Editing an antibody Fv against a DUF7684 domain-containing protein

The target is a DUF7684 domain-containing protein from Undibacterium: MTNEPIYLHLKPGADPSDISACSPYVAIVMIEDDVTPEWRATISRWLVDTGCLYMIAWGKECALWDDVVDWCQLEKYDFGDYPEDSFLPTCWFEDYTLEEVFEFAKVHVAHPTVELRHTVLLHISACRNDDAILRAYADA

The starting Fv, numbered sequentially along each chain: VH: QVQLVQSGAEVKKPGASVKVSCKASGYTLTIKYMHWVRQAPGQRLEWMGWIFTSYGAAKYSQKFQGRVTITRDTSASTAYMELSSLRSEDTAVYYCAGNRKGFPSSRNLAYWGQGTLVTVSS VL: DIQMTQSPSTLSASVGDRVTITCRASQSVYNFLAWYQQKPGKAPKLLIYDASFLQSGVPSRFSGSGSGTEFTLTISSLQPDDFATYYCQQYYNLEYTFGQGTKVEIK

In silico complex, binder last:
Amino acid sequence: MTNEPIYLHLKPGADPSDISACSPYVAIVMIEDDVTPEWRATISRWLVDTGCLYMIAWGKECALWDDVVDWCQLEKYDFGDYPEDSFLPTCWFEDYTLEEVFEFAKVHVAHPTVELRHTVLLHISACRNDDAILRAYADA
Amino acid sequence: QVQLVQSGAEVKKPGASVKVSCKASGYTLTIKYMHWVRQAPGQRLEWMGWIFTSYGAAKYSQKFQGRVTITRDTSASTAYMELSSLRSEDTAVYYCAGNRKGFPSSRNLAYWGQGTLVTVSS
Amino acid sequence: DIQMTQSPSTLSASVGDRVTITCRASQSVYNFLAWYQQKPGKAPKLLIYDASFLQSGVPSRFSGSGSGTEFTLTISSLQPDDFATYYCQQYYNLEYTFGQGTKVEIK
């Protein structure tokens, strides 16, 4: 597998595909359109279940995305101790540029027990924007 | 920035209960976990538990399990810690503490309340 | 639970001294370790997080190092404001624990 990021477009309300082959991965979740709370919960569960081991949220209601992903992790383990290899840090950025978020991801993201092999750029929007987002990530 | 403001000092008799409040000014959604930590005179800091503020679920230190209850009221931006069956050894300063979620880290205790002295005496 | 042990319990130092405080964990906490400063009558103040990162607003004379089970807080040139008690704390698992503290006193 390459170390290049994986761009993934997801329209609000769409069913996500199985990306378990990307496990273990960093997710940078870019929310550019409104979503329902129920769909946010569905996608947050999907991130946990497909092997996300670091999640960064940016964009609309990113703090809620952070809360829901963290809640899904707690719920999965019934508020008990996580297996060491399953610890899932989450954070969110408000009032930062996407380039600043990408800079953070390249420098600070690490997992204490697992080498994170893939970065998934999850773009939640009505329309794709892969060229601009991949360029912004490369230039960061 | 986030400020954590706690209720005032309390004097209690053995066997009573105490409930300490901690009000977060600013944005309640920015404190994911609210922790309670106490410090008896001349002693180390002692973690009591946390509450996940958005969902209201709490986890307690085994030492305090069965005596401590941590709750919150999202409409008032306030967390509470209640300690029951008080003993003289529960005399301590009780702190709420947490972190503003986001960049760069959210699991350490960056914000602390001013502390609430609870005195348990006959 | 994970026991945190600091040494020394007390140290005497003069302004300008280099001060080193150690913290040992009973099992690996990886880099999930924080250092706090506490002055009498005050709440603790976060100095270092994730073992080695300086909290915003903390002077650069403070530094942290280590991982796993052994950690060090260093004050490169002690200032009058630095006479306080210092605590390490692990947040690797969901049941946080603190070290017993190290009091830094005027020599």
């Amino acid at each position: 597998m390459t170390n290049e990021p994986i761009y993934l477009h997801l329209k609000p309300g769409a069913d996500p595909s199985d990306i378990s082959a990307c496990s273990p991965y960093v997710a940078i979740v870019m929310i550019e359109d409104d979503v329902t709370p129920e769909w946010r919960a569905t996608i947050s569960r999907w991130l946990v279940d497909t092997g996300c081991l670091y999640m960064i949220a940016w964009g609309k209601e990113c703090a809620l995305w952070d809360d829901v992903v963290d809640w899904c992790q707690l719920e999965k383990y019934d508020f008990g101790d996580y297996p060491e290899d399953s610890f899932l840090p989450t954070c969110w950025f408000e009032d930062y540029t996407l380039e600043e978020v990408f800079e953070f991801a390249k420098v600070h993201v690490a997992h204490p027990t697992v080498e994170l092999r893939h970065t998934v750029l999850l773009h939640i929007s009505a329309c794709r924007n892969d060229d601009a987002i991949l360029r912004a990530y490369a230039d960061a | 920035q986030v400020q954590l403001v706690q209720s005032g000092a309390e004097v209690k008799k053995p066997g009573a209960s105490v409930k300490v409040s901690c009000k977060a000014s600013g944005y309640t959604l920015t404190i994911k976990y609210m922790h309670w930590v106490r410090q008896a005179p001349g002693q180390r800091l002692e973690w009591m538990g946390w509450i996940f503020t958005s969902y209201g679920a709490a986890k307690y230190s085994q030492k305090f399990q069965g005596r401590v209850t941590i709750t919150r009221d999202t409409s008032a931006s306030t967390a509470y810690m209640e300690l029951s069956s008080l003993r003289s050894e529960d005399t301590a300063v009780y702190y709420c503490a947490g972190n503003r979620k986001g960049f760069p880290s959210s699991r350490n205790l960056a914000y602390w309340g001013q502390g609430t002295l609870v005195t348990v005496s006959s | 639970d994970i026991q945190m042990t600091q040494s020394p319990s007390t140290l005497s130092a003069s302004v300008g001294d280099r001060v080193t405080i150690t913290c040992r964990a009973s099992q690996s906490v990886y880099n999930f370790l924080a250092w706090y400063q506490q002055k009498p009558g005050k709440a603790p103040k976060l100095l270092i997080y994730d073992a080695s990162f300086l909290q915003s607003g903390v002077p650069s004379r403070f530094s942290g190092s280590g991982s796993g089970t052994e950690f060090t807080l260093t004050i490169s040139s002690l200032q009058p404001d630095d006479f306080a008690t210092y605590y390490c704390q692990q947040y690797y698992n969901l049941e946080y624990t603190f070290g017993q503290g190290t009091k830094v006193e005027i020599k």

All structures and binding outcomes here are computed predictions, not measurements.

1. Light Tyr30 hydrogen-bonds to target Glu84 and rests against it, Pro112 and Thr113. Does editing light tyrosine 30 to tryptophan raise, lower or preserve predicted binding? It lowers it, so the starting design remains the current lead. Tryptophan only grazes Pro112, suggesting that a larger ring cannot replace the hydroxyl that meets Glu84.

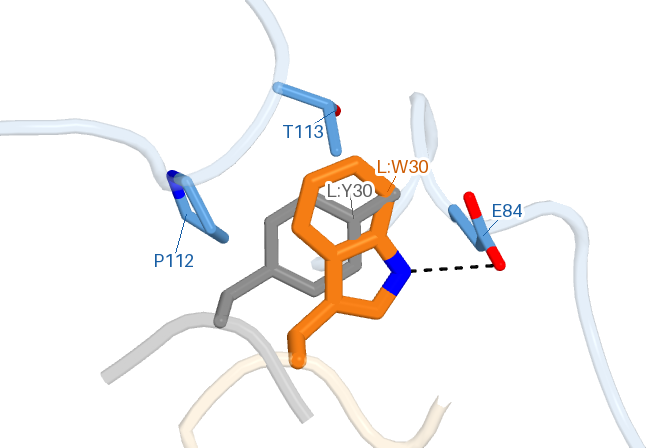
Light tyrosine 30 to tryptophan beside target Glu84, Pro112 and Thr113, with the old side chain gray, the new orange and the target blue. The close-ups each come from a single predicted structure, whose polar contacts are dashed; the description keeps to bonds found in a majority of the models.

2. Heavy Lys32 forms salt bridges with target Asp66 and Asp70 and a hydrogen bond to Thr90. Should you expect editing heavy lysine 32 to glutamine to leave binding intact, or change it? Expect a change, much for the worse, and the edit is dropped. No reliable pose emerges, but neutral glutamine probably cannot stand in for a charge between two carboxylates.

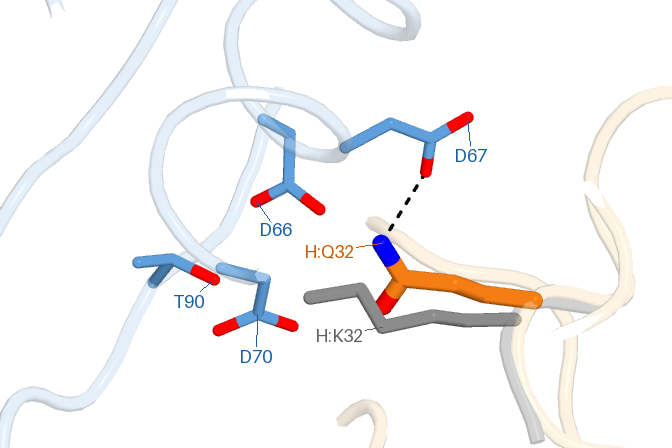
Heavy lysine 32 to glutamine, with target Asp66, Asp67, Asp70 and Thr90.

3. Heavy Phe52 lies against the target's helical Asp67, Asp70, Trp71 and Leu74. How does predicted affinity respond to editing heavy phenylalanine 52 to lysine? It falls sharply, and phenylalanine stays. The variant cannot be placed with confidence. Despite the nearby acids, this patch seems to need a flat hydrophobic face more than a positive charge.

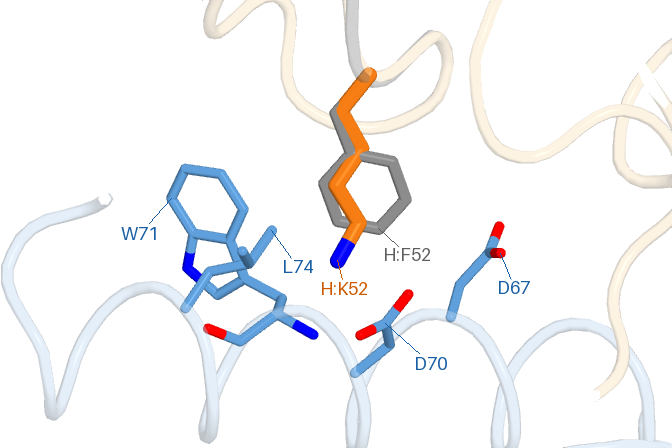
Heavy phenylalanine 52 to lysine, overlaid on the earlier pose, with target Asp67, Asp70, Trp71 and Leu74.

4. This round edits heavy lysine 32 to arginine, heavy arginine 107 to lysine and light leucine 94 to lysine. The old residues meet target Asp66, Asp70 and Thr90; Phe87; and Leu74, respectively. Is modelled binding raised, lowered or preserved? It is greatly lowered, and the current lead stands. There is no trustworthy pose. Putting a charge against Leu74 may hurt, but no single edit can be blamed.

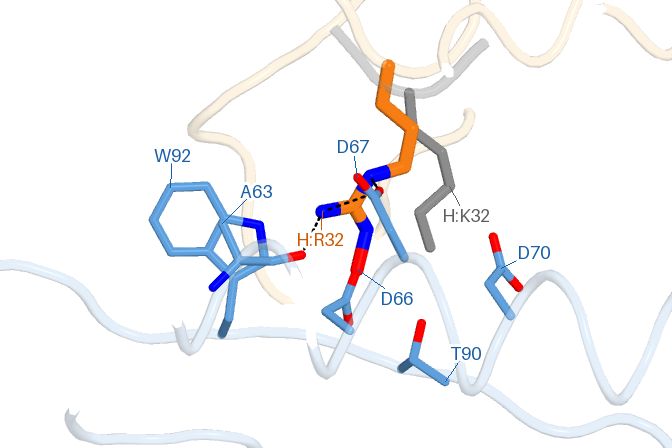
Heavy lysine 32 to arginine, with target residues including Asp66, Asp70 and Thr90.

5. Heavy Lys101 forms a salt bridge with target Asp67 and leans on Trp92. Should you expect editing heavy lysine 101 to serine to change binding? Yes, the prediction improves, and the edit joins the current lead. Serine stays against Trp92 and hydrogen-bonds to it through both backbone and side chain. These short polar links apparently outweigh the salt bridge of a long, flexible lysine.

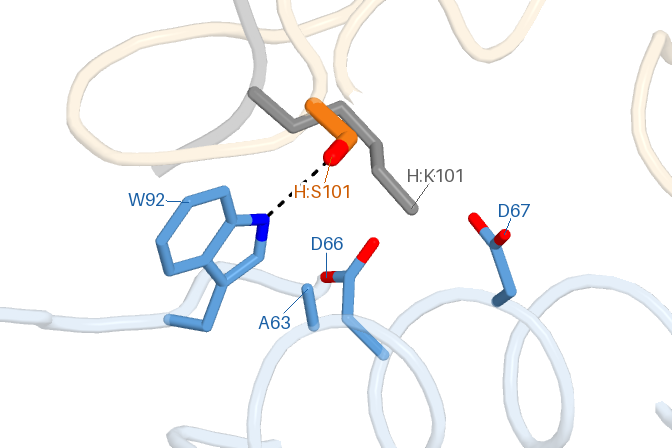
Heavy lysine 101 to serine, with target Ala63, Asp66, Asp67 and Trp92.

6. Light Gln55 has no consistent contact with the target. What happens to predicted affinity on editing light glutamine 55 to glutamate? It rises, and the edit is kept. Glutamate has no consistent contact either, so any effect is presumably indirect. Elsewhere, heavy Tyr27 gains packing with target Trp92 and a hydrogen bond to Glu94, and heavy Ser105 bonds to the target's Thr90 backbone, while heavy Ser101 loses its packing with Trp92.

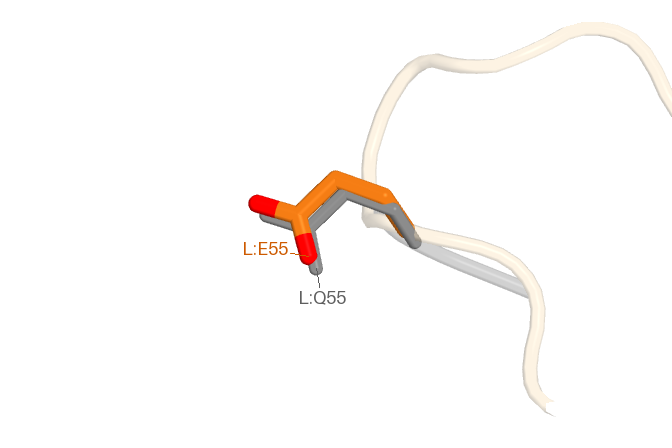
Light glutamine 55 to glutamate, with no target residue near enough to draw.

7. Heavy Tyr33 hydrogen-bonds to target Asp70 and touches Leu74. Does editing heavy tyrosine 33 to leucine strengthen, weaken or preserve predicted binding? It weakens it greatly, and tyrosine stays. Leucine makes no lasting contact, probably because it is shorter and offers Asp70 no polar partner. Heavy Ser101, Phe103 and Ser105 also lose contacts.

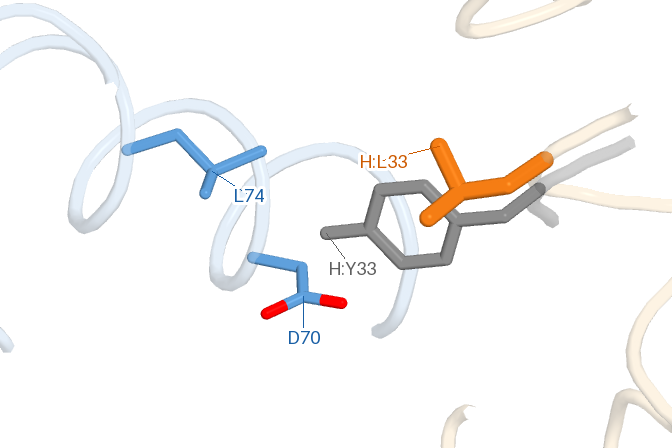
Heavy tyrosine 33 to leucine, with target Asp70 and Leu74.

8. This round edits light phenylalanine 32 to tyrosine, light tyrosine 92 to phenylalanine and light asparagine 93 to arginine. Phe32 sits against target Phe87 and Pro112, while Tyr92 and Asn93 only brush target Glu84 and Asp81, respectively. Should you expect binding to stay intact, or change? Expect a change for the better, and all three are carried forward. Light Tyr32 keeps the same partners, light Phe92 settles against Glu84 and Phe87, and light Arg93 lies along Asp81 and hydrogen-bonds to the target's Tyr82 backbone. The backbone of light Leu94 also bonds to Asp81, and heavy Phe103 reaches target Tyr96. Fuller coverage of this acidic loop may explain the gain, which belongs to the edits as a set.

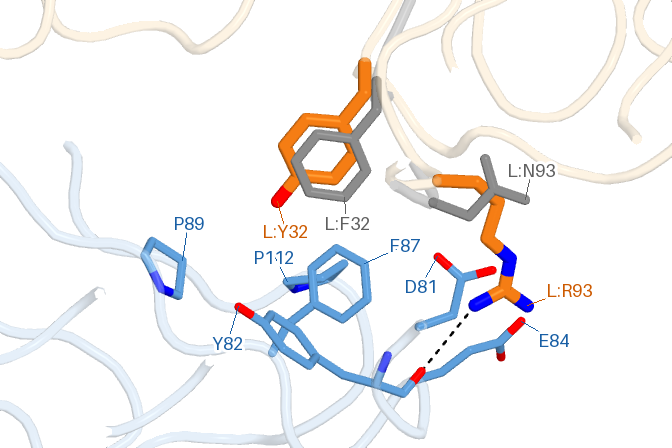
Light phenylalanine 32 to tyrosine and asparagine 93 to arginine, with target residues including Asp81, Tyr82, Phe87 and Pro112.

9. Heavy Thr30 grazes target Trp92, heavy Phe52 covers the target helix around Trp71, and heavy Lys59 hydrogen-bonds to the target's Phe79 backbone. How does predicted affinity respond to editing threonine 30 to methionine, phenylalanine 52 to tryptophan and lysine 59 to tyrosine? It falls steeply, and none is kept. Crowding by larger side chains is plausible, but with no dependable pose the cause remains open.

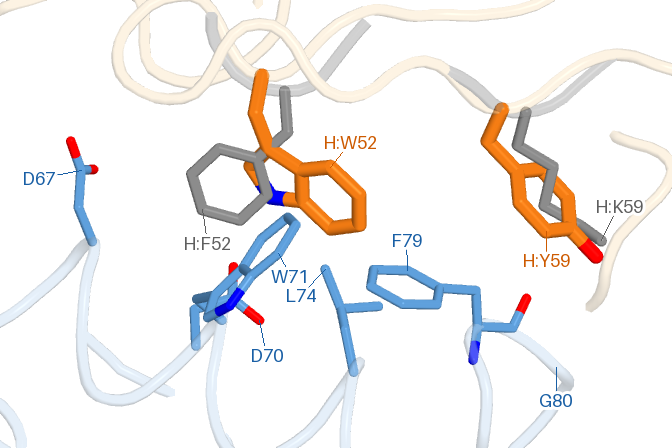
Heavy phenylalanine 52 to tryptophan and lysine 59 to tyrosine, overlaid on the earlier pose, near target Trp71, Leu74 and Phe79.

10. Heavy Phe103 shares a backbone hydrogen bond with target Trp92 and nestles against Phe93, Tyr96 and Phe104. Does editing heavy phenylalanine 103 to proline raise, lower or preserve computed binding? It lowers it, and the edit is discarded. Proline still meets Phe93 and Tyr96 but loses Phe104 and the backbone bond, likely because it is smaller and has no amide hydrogen. A new bond from heavy Arg107 to target Tyr82 does not appear to compensate.

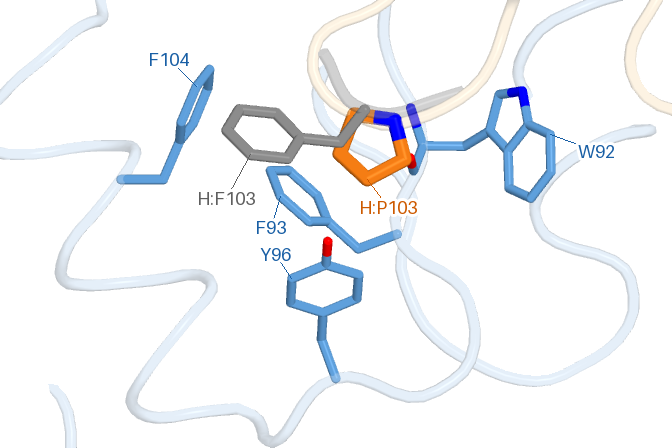
Heavy phenylalanine 103 to proline, with target Trp92, Phe93, Tyr96 and Phe104.

11. Heavy Leu29 only skims target Trp92. Should you expect editing heavy leucine 29 to arginine to leave binding intact, or change it? Expect it to stay about the same, so the current lead keeps leucine. Arginine rests on Trp92 and forms a salt bridge with target Glu94, while light Leu94 loses target Leu74. The gains and the loss may cancel.

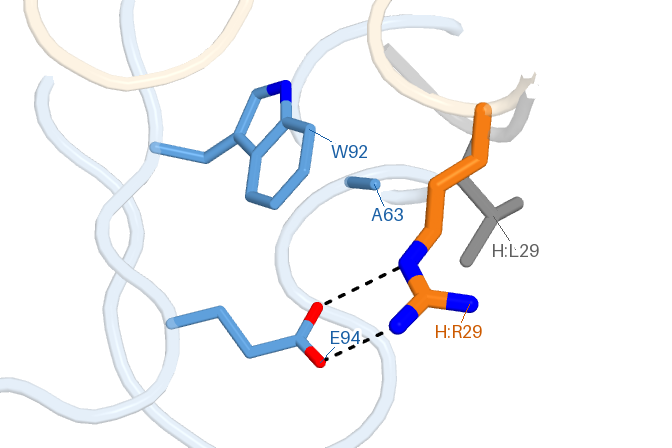
Heavy leucine 29 to arginine, with target Ala63, Trp92 and Glu94.

12. Heavy Tyr33 still engages target Asp70 and Leu74. What does editing heavy tyrosine 33 to lysine do to predicted affinity? Affinity falls in the model, and tyrosine stays. Lysine forms salt bridges with target Asp66, Asp67 and Asp70, but the Leu74 contact goes, the pose shifts and heavy Tyr27 loses target Trp92 and Glu94. Reaching the acids may explain why lysine costs less than leucine.

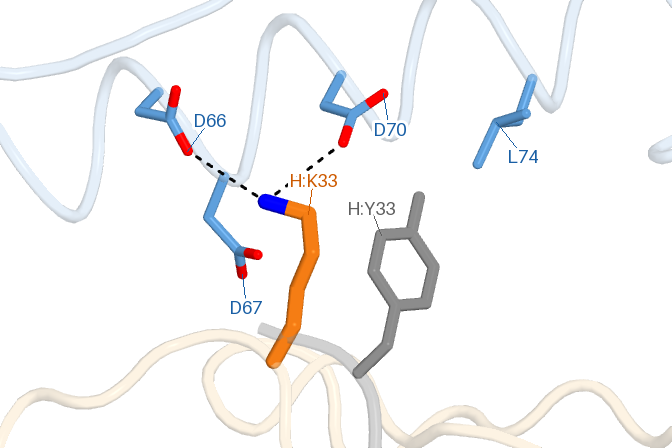
Heavy tyrosine 33 to lysine, with target Asp66, Asp67, Asp70 and Leu74.

13. This round edits heavy alanine 57 to glycine, heavy arginine 107 to phenylalanine and light tyrosine 30 to glutamate. Ala57 touches target Trp71, Arg107 now has no stable partner, and Tyr30 meets target Glu84, Pro112 and Thr113. Is predicted binding raised, lowered or preserved? It is much lowered, and all three are dropped. Glycine hardly reaches Trp71, phenylalanine finds target Phe87, and glutamate keeps Pro112 but sits close to Glu84. Light Phe92 and Leu94 lose contacts too. Repulsion between the glutamates is a likely contributor, though it is not tested alone.

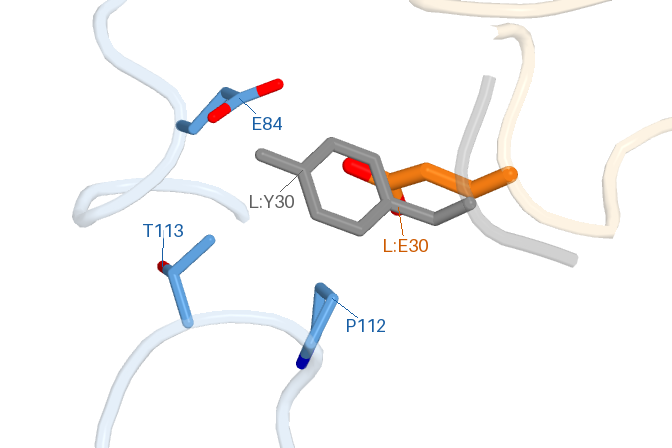
Light tyrosine 30 to glutamate, with target Glu84, Pro112 and Thr113.

14. Heavy Tyr27 meets target Trp92 and Glu94, heavy Phe103 engages target Trp92, Phe93, Tyr96 and Phe104, and heavy Arg107 lacks a regular partner. Should you expect editing tyrosine 27 to tryptophan, phenylalanine 103 to tyrosine and arginine 107 to tryptophan to change binding? Yes, the prediction worsens, and the current lead stands. Heavy Trp27 loses both partners, heavy Tyr103 keeps all but Tyr96, and heavy Trp107 merely brushes target Asp70. The bulkier side chains seem to fit less well as a group.

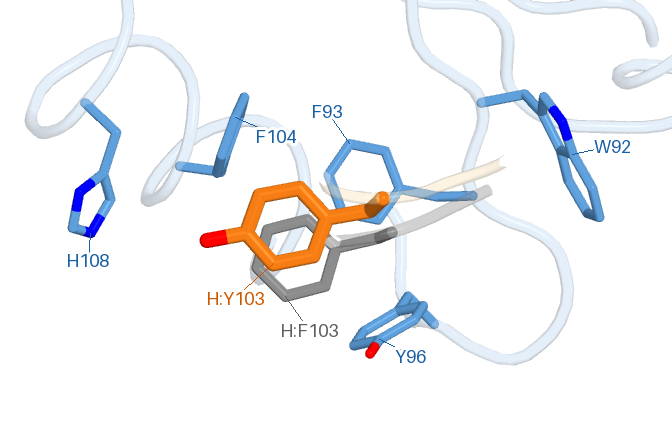
Heavy phenylalanine 103 to tyrosine, with target Trp92, Phe93, Tyr96, Phe104 and His108.

15. Heavy Ser101 hydrogen-bonds to target Trp92 through backbone and side chain. How does predicted affinity respond to editing heavy serine 101 to lysine? It falls sharply, and serine stays. Lysine regains its salt bridge with target Asp67 and leans on Trp92, but the hydrogen bonds vanish and heavy Tyr27 loses its hold on Trp92. As in round 5, bonding to Trp92 seems worth more here than pairing charges.

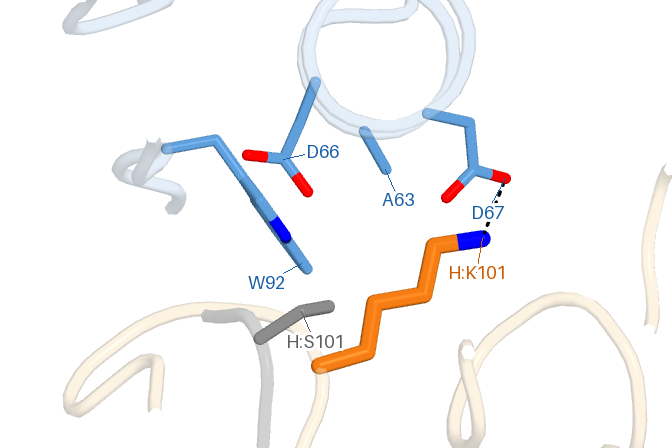
Heavy serine 101 to lysine, with target Ala63, Asp66, Asp67 and Trp92.

The best design is the lead from round 8, which has a confidently modelled interface and is predicted to bind far better than the start. It carries heavy Ser101 and light Tyr32, Glu55, Phe92 and Arg93: VH: QVQLVQSGAEVKKPGASVKVSCKASGYTLTIKYMHWVRQAPGQRLEWMGWIFTSYGAAKYSQKFQGRVTITRDTSASTAYMELSSLRSEDTAVYYCAGNRSGFPSSRNLAYWGQGTLVTVSS VL: DIQMTQSPSTLSASVGDRVTITCRASQSVYNYLAWYQQKPGKAPKLLIYDASFLESGVPSRFSGSGSGTEFTLTISSLQPDDFATYYCQQYFRLEYTFGQGTKVEIK

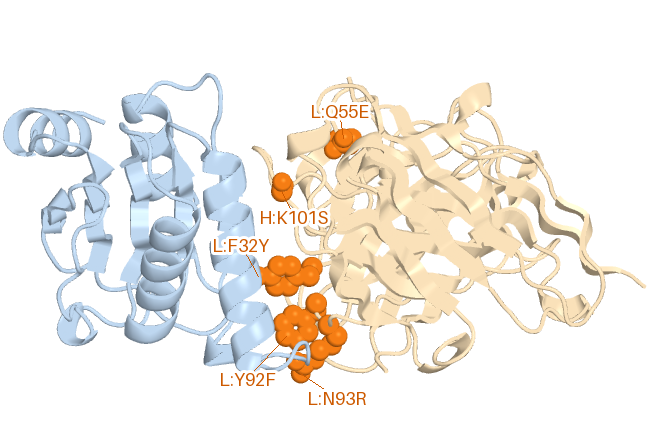
The whole final complex, with the target pale blue, the binder pale orange and side chains that differ from the start as orange spheres.

Along the target's acidic helix, the predictions favor lysine at heavy 32 for Asp66 and Asp70, tyrosine at heavy 33 for Asp70 and Leu74, and phenylalanine at heavy 52 against Trp71. Around target Trp92, they favor a small hydrogen-bonding serine at heavy 101 and a phenylalanine at heavy 103 that pairs backbones and reaches the aromatic cluster, with heavy Tyr27 alongside.

On the target loop from Asp81 to Phe87, they favor tyrosine at light 30 for Glu84, together with light Tyr32, Phe92 and Arg93 as a set. Glutamate at light 55 is also favored, though no direct contact explains why.

The predictions argue against removing the charge at heavy 32, trading the helix-facing rings for lysine or leucine, placing proline at heavy 103, enlarging light 30 and, more tentatively, putting an acid beside target Glu84. Acidic as this site is, added salt bridges at heavy 29, 33 and 101 bring no predicted gain.